Biochemist: Let's begin with the two sequences. The target is the Fe-S cluster assembly protein HesB from a Streptosporangiales bacterium, possibly one domain of it: MLALTDNAVSVIRQLASTTETPETTGVRIATSDEETLSLALAPEATDGDQVVENQGARVYLAGDAATLLNDRTLDAAVEEDGSVQFFVAPDAPETPQEG
The binder is an antibody Fv, with its heavy and light variable domains, numbered sequentially along each chain: VH: EVQLVESGGGLVKPGGSLKLSCAASGFTFSKFWMSWVRQSPEKRLEWVATISYGGGSTYYPDSVKGRFTISRDNAKNTLYLQMSSLRSDDTAIYYCTRDLSLLRVFGYWGQGTILTVSS VL: DIVVTQSPKFMSTSAGDRVSITCKARQDISIFINWYQQKPGQSPKLLIYRASFRRTGVPDRFTGSGSGTDFTLTISSVQSEDVADYFCQQDRTDHQTFGAGTKLELK

Computed backbone of the complex, before any changes:
């Protein structure tokens, strides 16, 4: 099953907390054309989605996405321009080289 | 169309330094993790570096850790590999690679640039 | 690092034959194995990811299978354009490792 970091939980809850979204709003992950996984906000699960929930953050995994991300951890970061990036967390982050 | 074009390879003496570049086009560069993979003259493939989309995290195998530095300039759509303390067993074709989003496999490969480390 | 051992190192076969290449991991890596093809003079290309998912455009004669420690790439009917080196690679961890490769030739 896909795990969520604390950062991912926080970011997903923040994205889902707009004034016009249902309480069940989460991030849906699905396969796209080029075997690339895509993410979008979804107001609820679609039939057949695997649901991952942690502390009010919801992730909906469509189709093959549940298999492809099994035993992985989803992480998130907020960039300097305020944009959000989702990524698969590494096993243990390396310390950046001094530069 | 995704394109990755490596440059900067050449002949270097042991102990020397060299910086490789990879020009990326056909995709939003800043949204993808990038890697370098090398292939020895014996055709052995070895992953040598990975960098996160924003450059905040870098990863290396023990064989190059402390000698190689991966970096990126998202404004120029360019990936770099700074190599120092080069040894003869660093002789290889160096490939720039892009993942398949969230999957982090080596999904796209450039044509490679050749590094030869020889006295 | 997780060692993966690829066999055979060399395979000479006839067009139309069914061939299999194996990759064995020293520890359980679930389905986190990928397969690459490298034709003479070319860069590697991803064929199969996550043990069994074919990359778009890869012919269906290429099949990946296995989970845990034992993985197989099968070519159901070898064609002349399949002459290449084939590599497996594990990405269960961030320290990805490759098999030593298999060279496929036609007789």
């Amino acid at each position: 099953m896909l795990a969520l970091t604390d950062n991912a939980v926080s970011v997903i809850r923040q994205l889902a907390s707009t004034t016009e979204t249902p309480e069940t709003t989460g991030v849906r992950i699905a396969t796209s054309d080029e075997e690339t996984l895509s993410l979008a906000l979804a107001p609820e699960a679609t039939d057949g989605d695997q649901v991952v929930e942690n502390q009010g953050a919801r992730v909906y995994l469509a189709g093959d996405a549940a298999t492809l991300l099994n035993d992985r951890t989803l992480d998130a970061a907020v960039e300097e321009d305020g944009s959000v990036q989702f990524f698969v967390a590494p096993d243990a982050p390396e310390t950046p080289q001094e530069g | 169309e995704v394109q990755l074009v490596e440059s900067g390879g050449g002949l270097v003496k042991p102990g020397g330094s060299l910086k490789l570049s990879c020009a990326a086009s056909g995709f939003t560069f800043s949204k993808f993790w990038m890697s370098w993979v090398r292939q020895s003259p014996e055709k052995r493939l070895e992953w040598v570096a990975t960098i996160s989309y924003g450059g905040g995290s870098t990863y290396y195998p023990d064989s190059v850790k402390g000698r190689f530095t991966i970096s990126r300039d998202n404004a120029k759509n360019t990936l770099y590999l700074q190599m120092s303390s080069l040894r003869s067993d660093d002789t290889a074709i160096y490939y720039c690679t892009r993942d398949l989003s969230l999957l982090r496999v080596f999904g796209y490969w450039g044509q490679g640039t050749i590094l030869t480390v020889s006295s | 690092d997780i060692v993966v051992t690829q066999s055979p190192k060399f395979m000479s076969t006839s067009a139309g034959d069914r061939v299999s290449i194996t990759c064995k991991a020293r520890q359980d890596i679930s389905i986190f194995i990928n397969w690459y093809q490298q034709k003479p003079g070319q860069s590697p290309k991803l064929l199969i990811y996550r043990a069994s998912f074919r990359r778009t455009g890869v012919p269906d004669r290429f099949t990946g299978s296995g989970s845990g420690t034992d993985f197989t790439l099968t070519i159901s009917s070898v064609q002349s354009e399949d002459v290449a080196d084939y590599f497996c690679q594990q990405d269960r961890t961030d320290h990805q490792t490759f098999g030593a490769g298999t060279k496929l030739e036609l007789k």
What does the site look like?

Structural biologist: All the structures and binding effects here come from computation; none has been measured. In the starting model, the heavy chain's third loop reaches a greasy patch on the target, formed by Ile29, Leu37, Leu39, Phe87 and Val88. Heavy Trp33 and Tyr53 also pack on target Phe87. The light chain covers target Asp64, Thr67 and Leu68, and its Asp91 pairs with target Arg72. Charged target residues, including Glu35, Glu79 and Glu94, ring the area.

Biochemist: The first design has S101K in the heavy chain. Ser101 sits in CDR-H3 and packs on target Thr36. Could you give me your verdict: a help, a hindrance, or neither for binding the target?

Structural biologist: A help, by prediction, so Lys101 joins the baseline. The lysine still packs on target Thr36, as the serine did. It is longer and positively charged, but the listed contacts don't explain the gain.

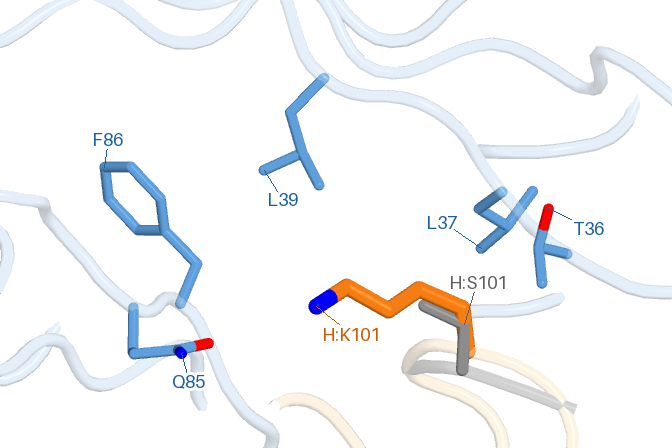
Heavy S101K, with the old side chain in gray, the new one in orange and target residues Thr36, Leu37, Leu39, Gln85 and Phe86 in blue. In every panel, a dashed line is a polar contact in that particular model; the discussion ignores those that don't recur across predictions.

Biochemist: Next is heavy G56N, in CDR-H2. Gly56 has no steady contact with the target. If this change were made, would you call the result a stronger or weaker binder?

Structural biologist: Neither; the predicted binding is comparable to before, and the baseline keeps Gly56. Asn56 finds no steady contact either. A side chain that doesn't engage the target probably has little to add.

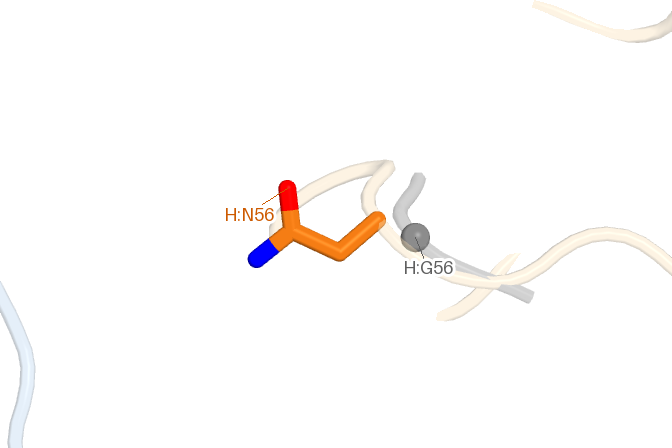
Heavy G56N, with no target residue close enough to be drawn.

Biochemist: One position along is heavy S57I. Ser57 also lacks a steady target contact. Is binding to the target lower or higher after this change?

Structural biologist: Higher, according to the model, and Ile57 enters the baseline. The new side chain packs on target Pro90. Isoleucine is larger and more hydrophobic than serine, which likely suits contact with a proline.

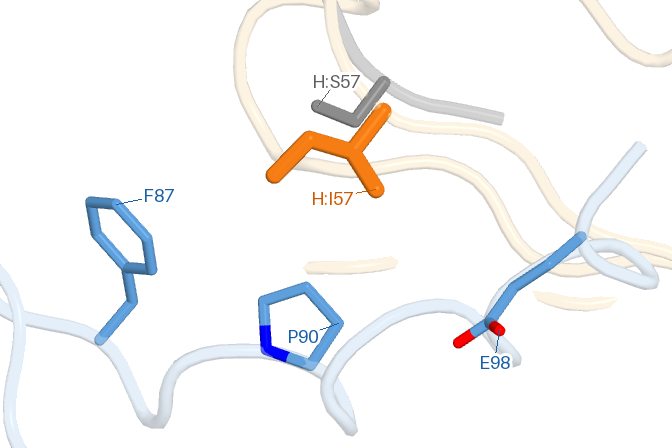
Heavy S57I beside target residues Phe87, Pro90 and Glu98.

Biochemist: Now the light chain, with D94N in CDR-L3. Asp94 packs on target Pro90 and Asp91. Its backbone and its side chain both hydrogen-bond to target Asp91, although the two acids also put like charges close together. Would you be able to tell me whether D94N damages the interface?

Structural biologist: Yes, binding is predicted to suffer, so Asp94 stays. Asn94 still packs on target Pro90, and its side chain hydrogen-bonds to the backbone of target Asp91 and Ala92, but the hydrogen bond from its own backbone is gone. Removing the like charge might have been expected to help, so the contacts leave this result largely unexplained.

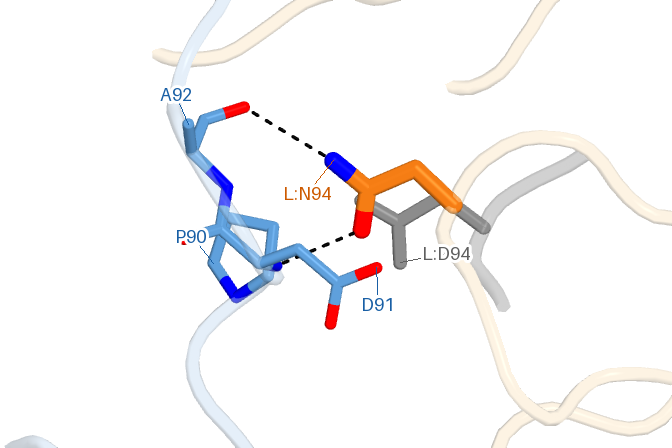
Light D94N beside target residues Pro90, Asp91 and Ala92.

Biochemist: Back to CDR-H3, for heavy R98I. Arg98 shows no steady contact in the baseline. What is your verdict: a help, a hindrance, or neither?

Structural biologist: A hindrance, the predictions say, and Arg98 is kept. Ile98 makes no steady contact either, so the contacts don't account for the loss. One possibility is that a positive charge is useful near the target's acidic Glu35, and isoleucine has none.

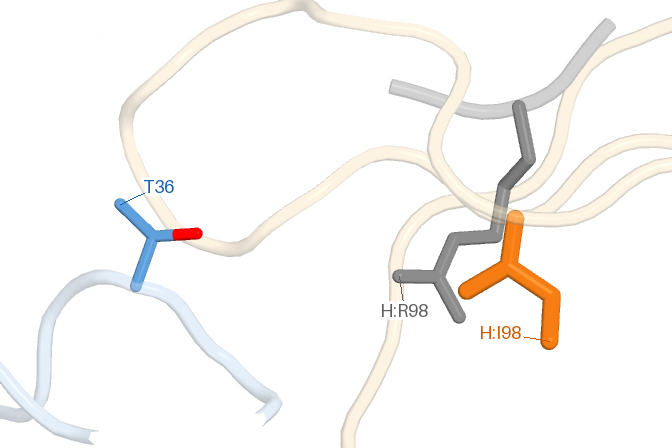
Heavy R98I beside target residue Thr36.

Biochemist: What about heavy L100G, in the same loop? Leu100 packs on target Thr36. Would the result be a stronger or weaker binder?

Structural biologist: Weaker, as modelled, so Leu100 remains. Gly100 makes no steady contact, though heavy Leu103 now packs on target Glu35. Glycine takes away all of leucine's hydrophobic bulk, which is the likeliest reason for the loss.

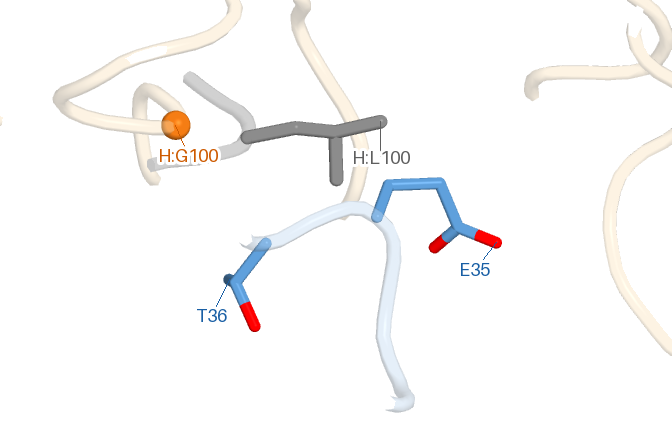
Heavy L100G beside target residues Glu35 and Thr36.

Biochemist: Then heavy K101G, which removes the lysine that packs on target Thr36. Is predicted binding lower or higher?

Structural biologist: Neither; it comes out essentially the same, and the baseline keeps Lys101. Gly101 has no steady contact. Elsewhere, heavy Tyr53 gains a hydrogen bond to target Glu79, and the side chain of heavy Arg104 gains one to the backbone of target Val88. Those may make up for the lost packing. It also suggests that contact with Thr36 from this position isn't essential.

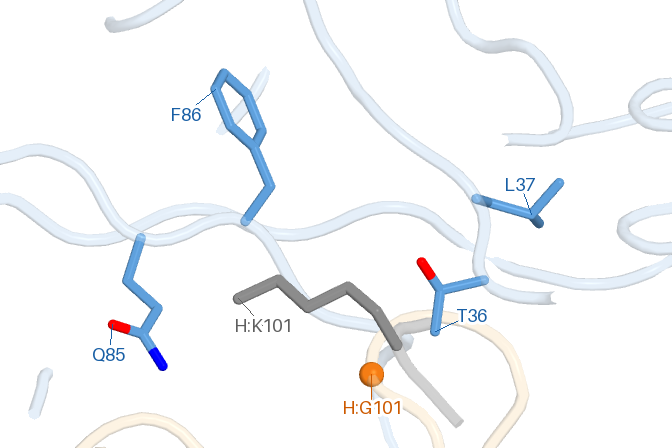
Heavy K101G beside target residues Thr36, Leu37, Gln85 and Phe86.

Biochemist: Let's return to light Asp94, this time as D94S. The aspartate still has its packing on target Pro90 and Asp91 and its hydrogen bonds to Asp91. Does serine damage the interface?

Structural biologist: No, binding likely holds in the model, though with no gain to carry forward. Ser94 keeps the packing on target Pro90 but loses the hydrogen bonds to target Asp91. It also takes a negative charge away from that acid, which may offset the loss. That can't be the whole story at this position, because asparagine removes the same charge and fares worse.

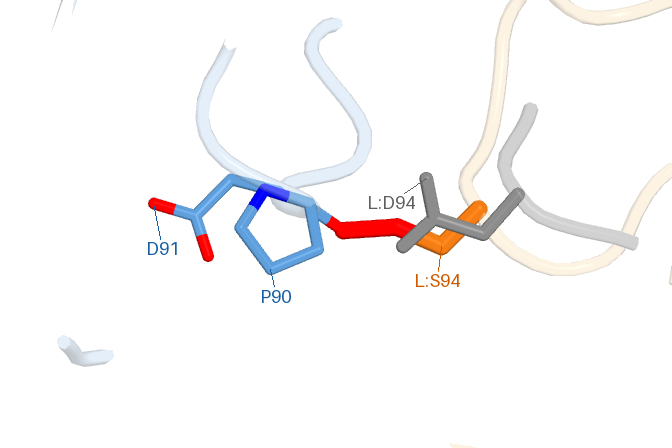
Light D94S beside target residues Pro90 and Asp91.

Biochemist: Heavy L102K is next. Leu102 lies in CDR-H3 and packs on target Leu37, Leu39, Phe87 and Val88. A help, a hindrance, or neither?

Structural biologist: A hindrance, and a large one by prediction. Leu102 stays in the baseline. Lys102 has only faint contact with target Gln85, Phe86 and Val88. The likely reason is simple: a charged side chain is a poor replacement for a greasy one against a hydrophobic patch.

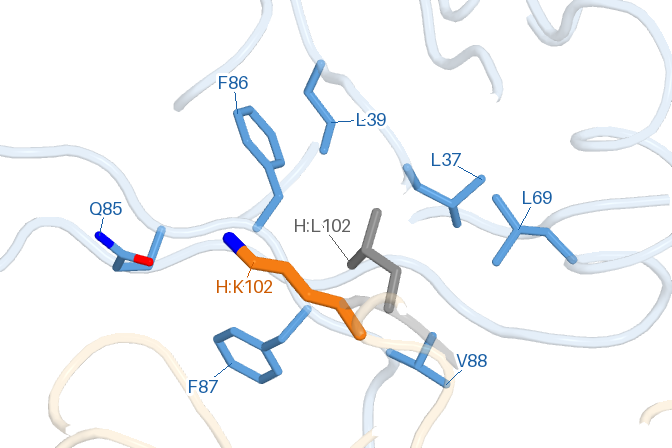
Heavy L102K beside target residues Leu37, Leu39, Leu69, Gln85, Phe86, Phe87 and Val88.

Biochemist: In CDR-H2 again, consider heavy G54N. Gly54 has no steady target contact. Would you call the result stronger or weaker?

Structural biologist: Stronger, the predictions suggest, so Asn54 is carried forward. Asn54 itself only grazes target Glu79. Around it, heavy Tyr53 now hydrogen-bonds to Glu79, the backbone of heavy Thr58 to target Thr95, and the side chain of heavy Arg104 to the backbone of target Ala89. The gain may come from these neighbors more than from the asparagine, though the model can't separate them.

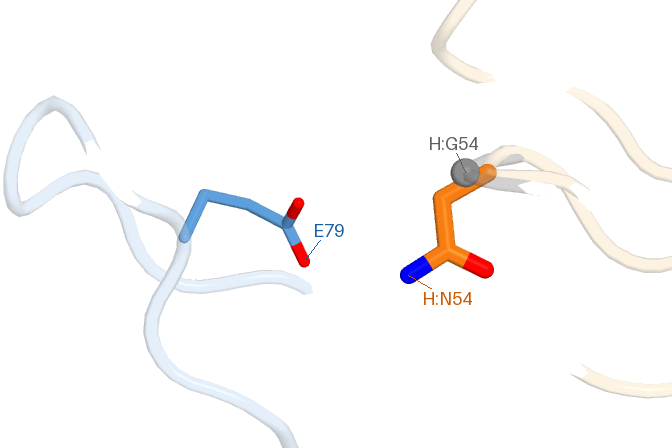
Heavy G54N beside target residue Glu79.

Biochemist: Now its neighbor, with heavy Y53P. Tyr53 hydrogen-bonds to target Glu79 and packs on Glu79, Gln85 and Phe87. Is binding lower or higher after the change?

Structural biologist: Lower, and by a wide margin in the model. The baseline keeps Tyr53. Pro53 packs only on target Gln85. Proline has neither the aromatic ring nor the hydroxyl group of tyrosine, so losing the contacts with Glu79 and Phe87 is a reasonable explanation. Heavy Trp33 does pick up packing on target Pro90, but evidently that isn't enough.

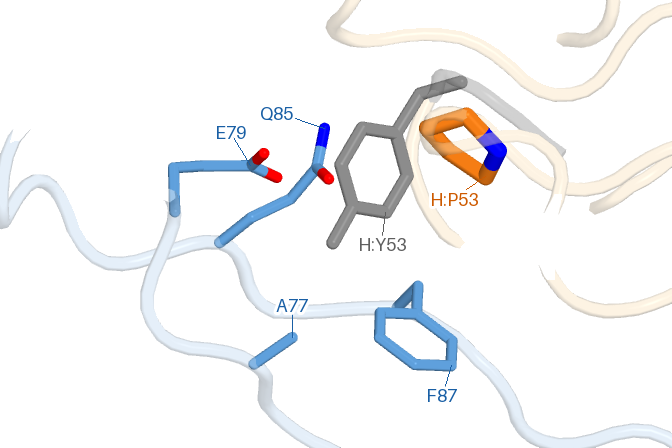
Heavy Y53P beside target residues Ala77, Glu79, Gln85 and Phe87.

Biochemist: Heavy R104E reverses a charge in CDR-H3. Arg104 lies close to target Arg72, a like charge, while its side chain hydrogen-bonds to the backbone of target Ala89. Does the change damage the interface?

Structural biologist: No, binding is expected to hold at about the same level, and Arg104 stays. Glu104 forms a salt bridge with target Arg72, but the hydrogen bond to Ala89 is lost. The better charge match and the missing hydrogen bond may roughly cancel.

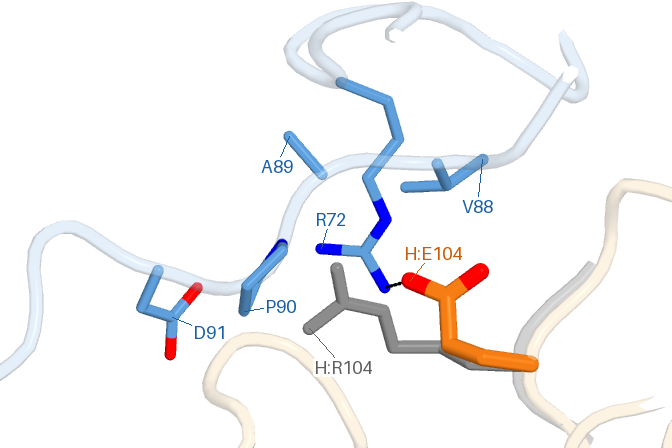
Heavy R104E beside target residues Arg72, Val88, Ala89, Pro90 and Asp91.

Biochemist: On the light chain, take F53K in CDR-L2. Phe53 packs on target Asp64, Thr67 and Leu68. What is your verdict?

Structural biologist: A hindrance, by prediction, so Phe53 remains. Lys53 makes a salt bridge with target Asp64 but no longer packs on Thr67 and Leu68. The new charge pairing probably doesn't repay the loss of a broad aromatic surface.

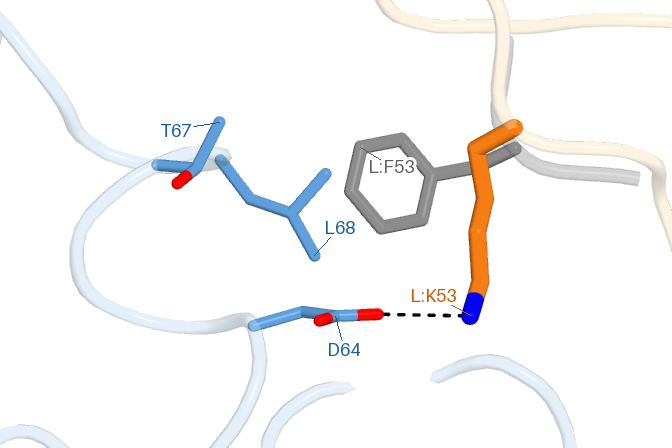
Light F53K beside target residues Asp64, Thr67 and Leu68.

Biochemist: Heavy I57F swaps one hydrophobic side chain for another. Ile57 packs on target Pro90. Stronger or weaker?

Structural biologist: Neither; the computed binding is comparable, and Ile57 stays. Phe57 packs on target Pro90 and reaches Phe87 as well, while heavy Thr58 loses its backbone hydrogen bond to target Thr95. Both side chains are hydrophobic, which is probably why they perform alike.

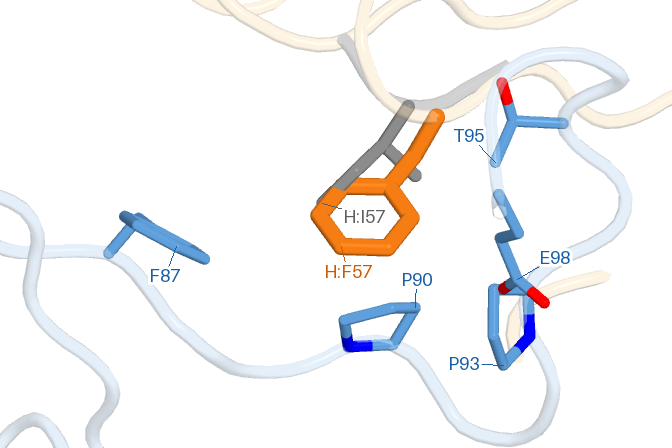
Heavy I57F beside target residues Phe87, Pro90, Pro93, Thr95 and Glu98.

Biochemist: And light R50K, in CDR-L2? Arg50 packs on target Leu68, hydrogen-bonds through its side chain to the Leu68 backbone, and sits near the like charge of target Arg72. Is binding lower or higher?

Structural biologist: Neither; it is predicted to be essentially the same, so Arg50 stays. Lys50 keeps the packing and the positive charge but loses the hydrogen bond. The similarity of the two side chains likely explains the small effect.

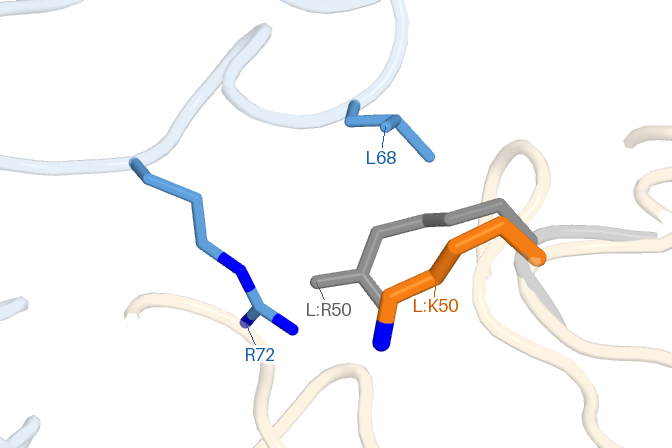
Light R50K beside target residues Leu68 and Arg72.

Biochemist: So which design is best overall?

Structural biologist: The baseline as it now stands, with heavy S101K, S57I and G54N. It is predicted to bind far better than the starting design, and its modelled interface is confident. Its sequence is: VH: EVQLVESGGGLVKPGGSLKLSCAASGFTFSKFWMSWVRQSPEKRLEWVATISYNGGITYYPDSVKGRFTISRDNAKNTLYLQMSSLRSDDTAIYYCTRDLKLLRVFGYWGQGTILTVSS VL: DIVVTQSPKFMSTSAGDRVSITCKARQDISIFINWYQQKPGQSPKLLIYRASFRRTGVPDRFTGSGSGTDFTLTISSVQSEDVADYFCQQDRTDHQTFGAGTKLELK

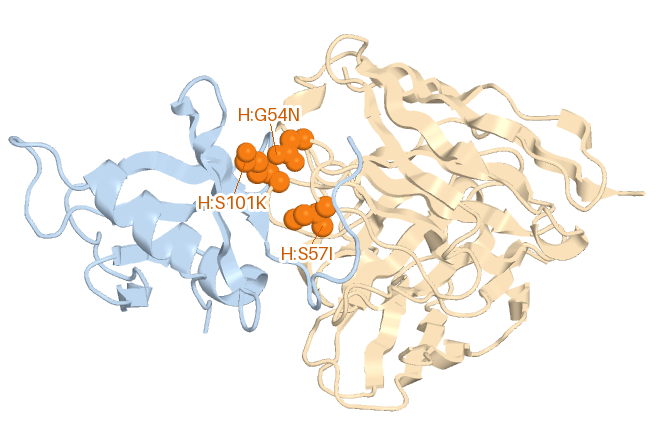
The whole final complex, with the target in pale blue, the binder in pale orange and the side chains that differ from the start as orange spheres.

Biochemist: What does this target want from a binder?

Structural biologist: Above all, the predictions favor a hydrophobic side chain at heavy 102, against target Leu37, Leu39 and Phe87, and a tyrosine at heavy 53, to pack on Phe87 and hydrogen-bond to Glu79. The changes tried there, to lysine and proline, cost the most.

Around that core, they favor an aromatic side chain at light 53 over a lysine, and leucine over glycine at heavy 100. At heavy 57, isoleucine or phenylalanine suits target Pro90. Asparagine beats glycine at heavy 54, perhaps through its neighbors. Arginine beats isoleucine at heavy 98, and in the final model it forms a salt bridge with target Glu35.

Other positions are more forgiving. Heavy 104 accepts arginine or glutamate, light 50 accepts arginine or lysine, and heavy 56 accepts glycine or asparagine. At light 94, aspartate and serine are comparable while asparagine is worse, for no clear reason. Heavy 101 is also ambiguous: lysine improves on serine, yet glycine matches lysine.

The main things to avoid are a charge facing the greasy patch, and trading broad packing for a single salt bridge, as at light 53.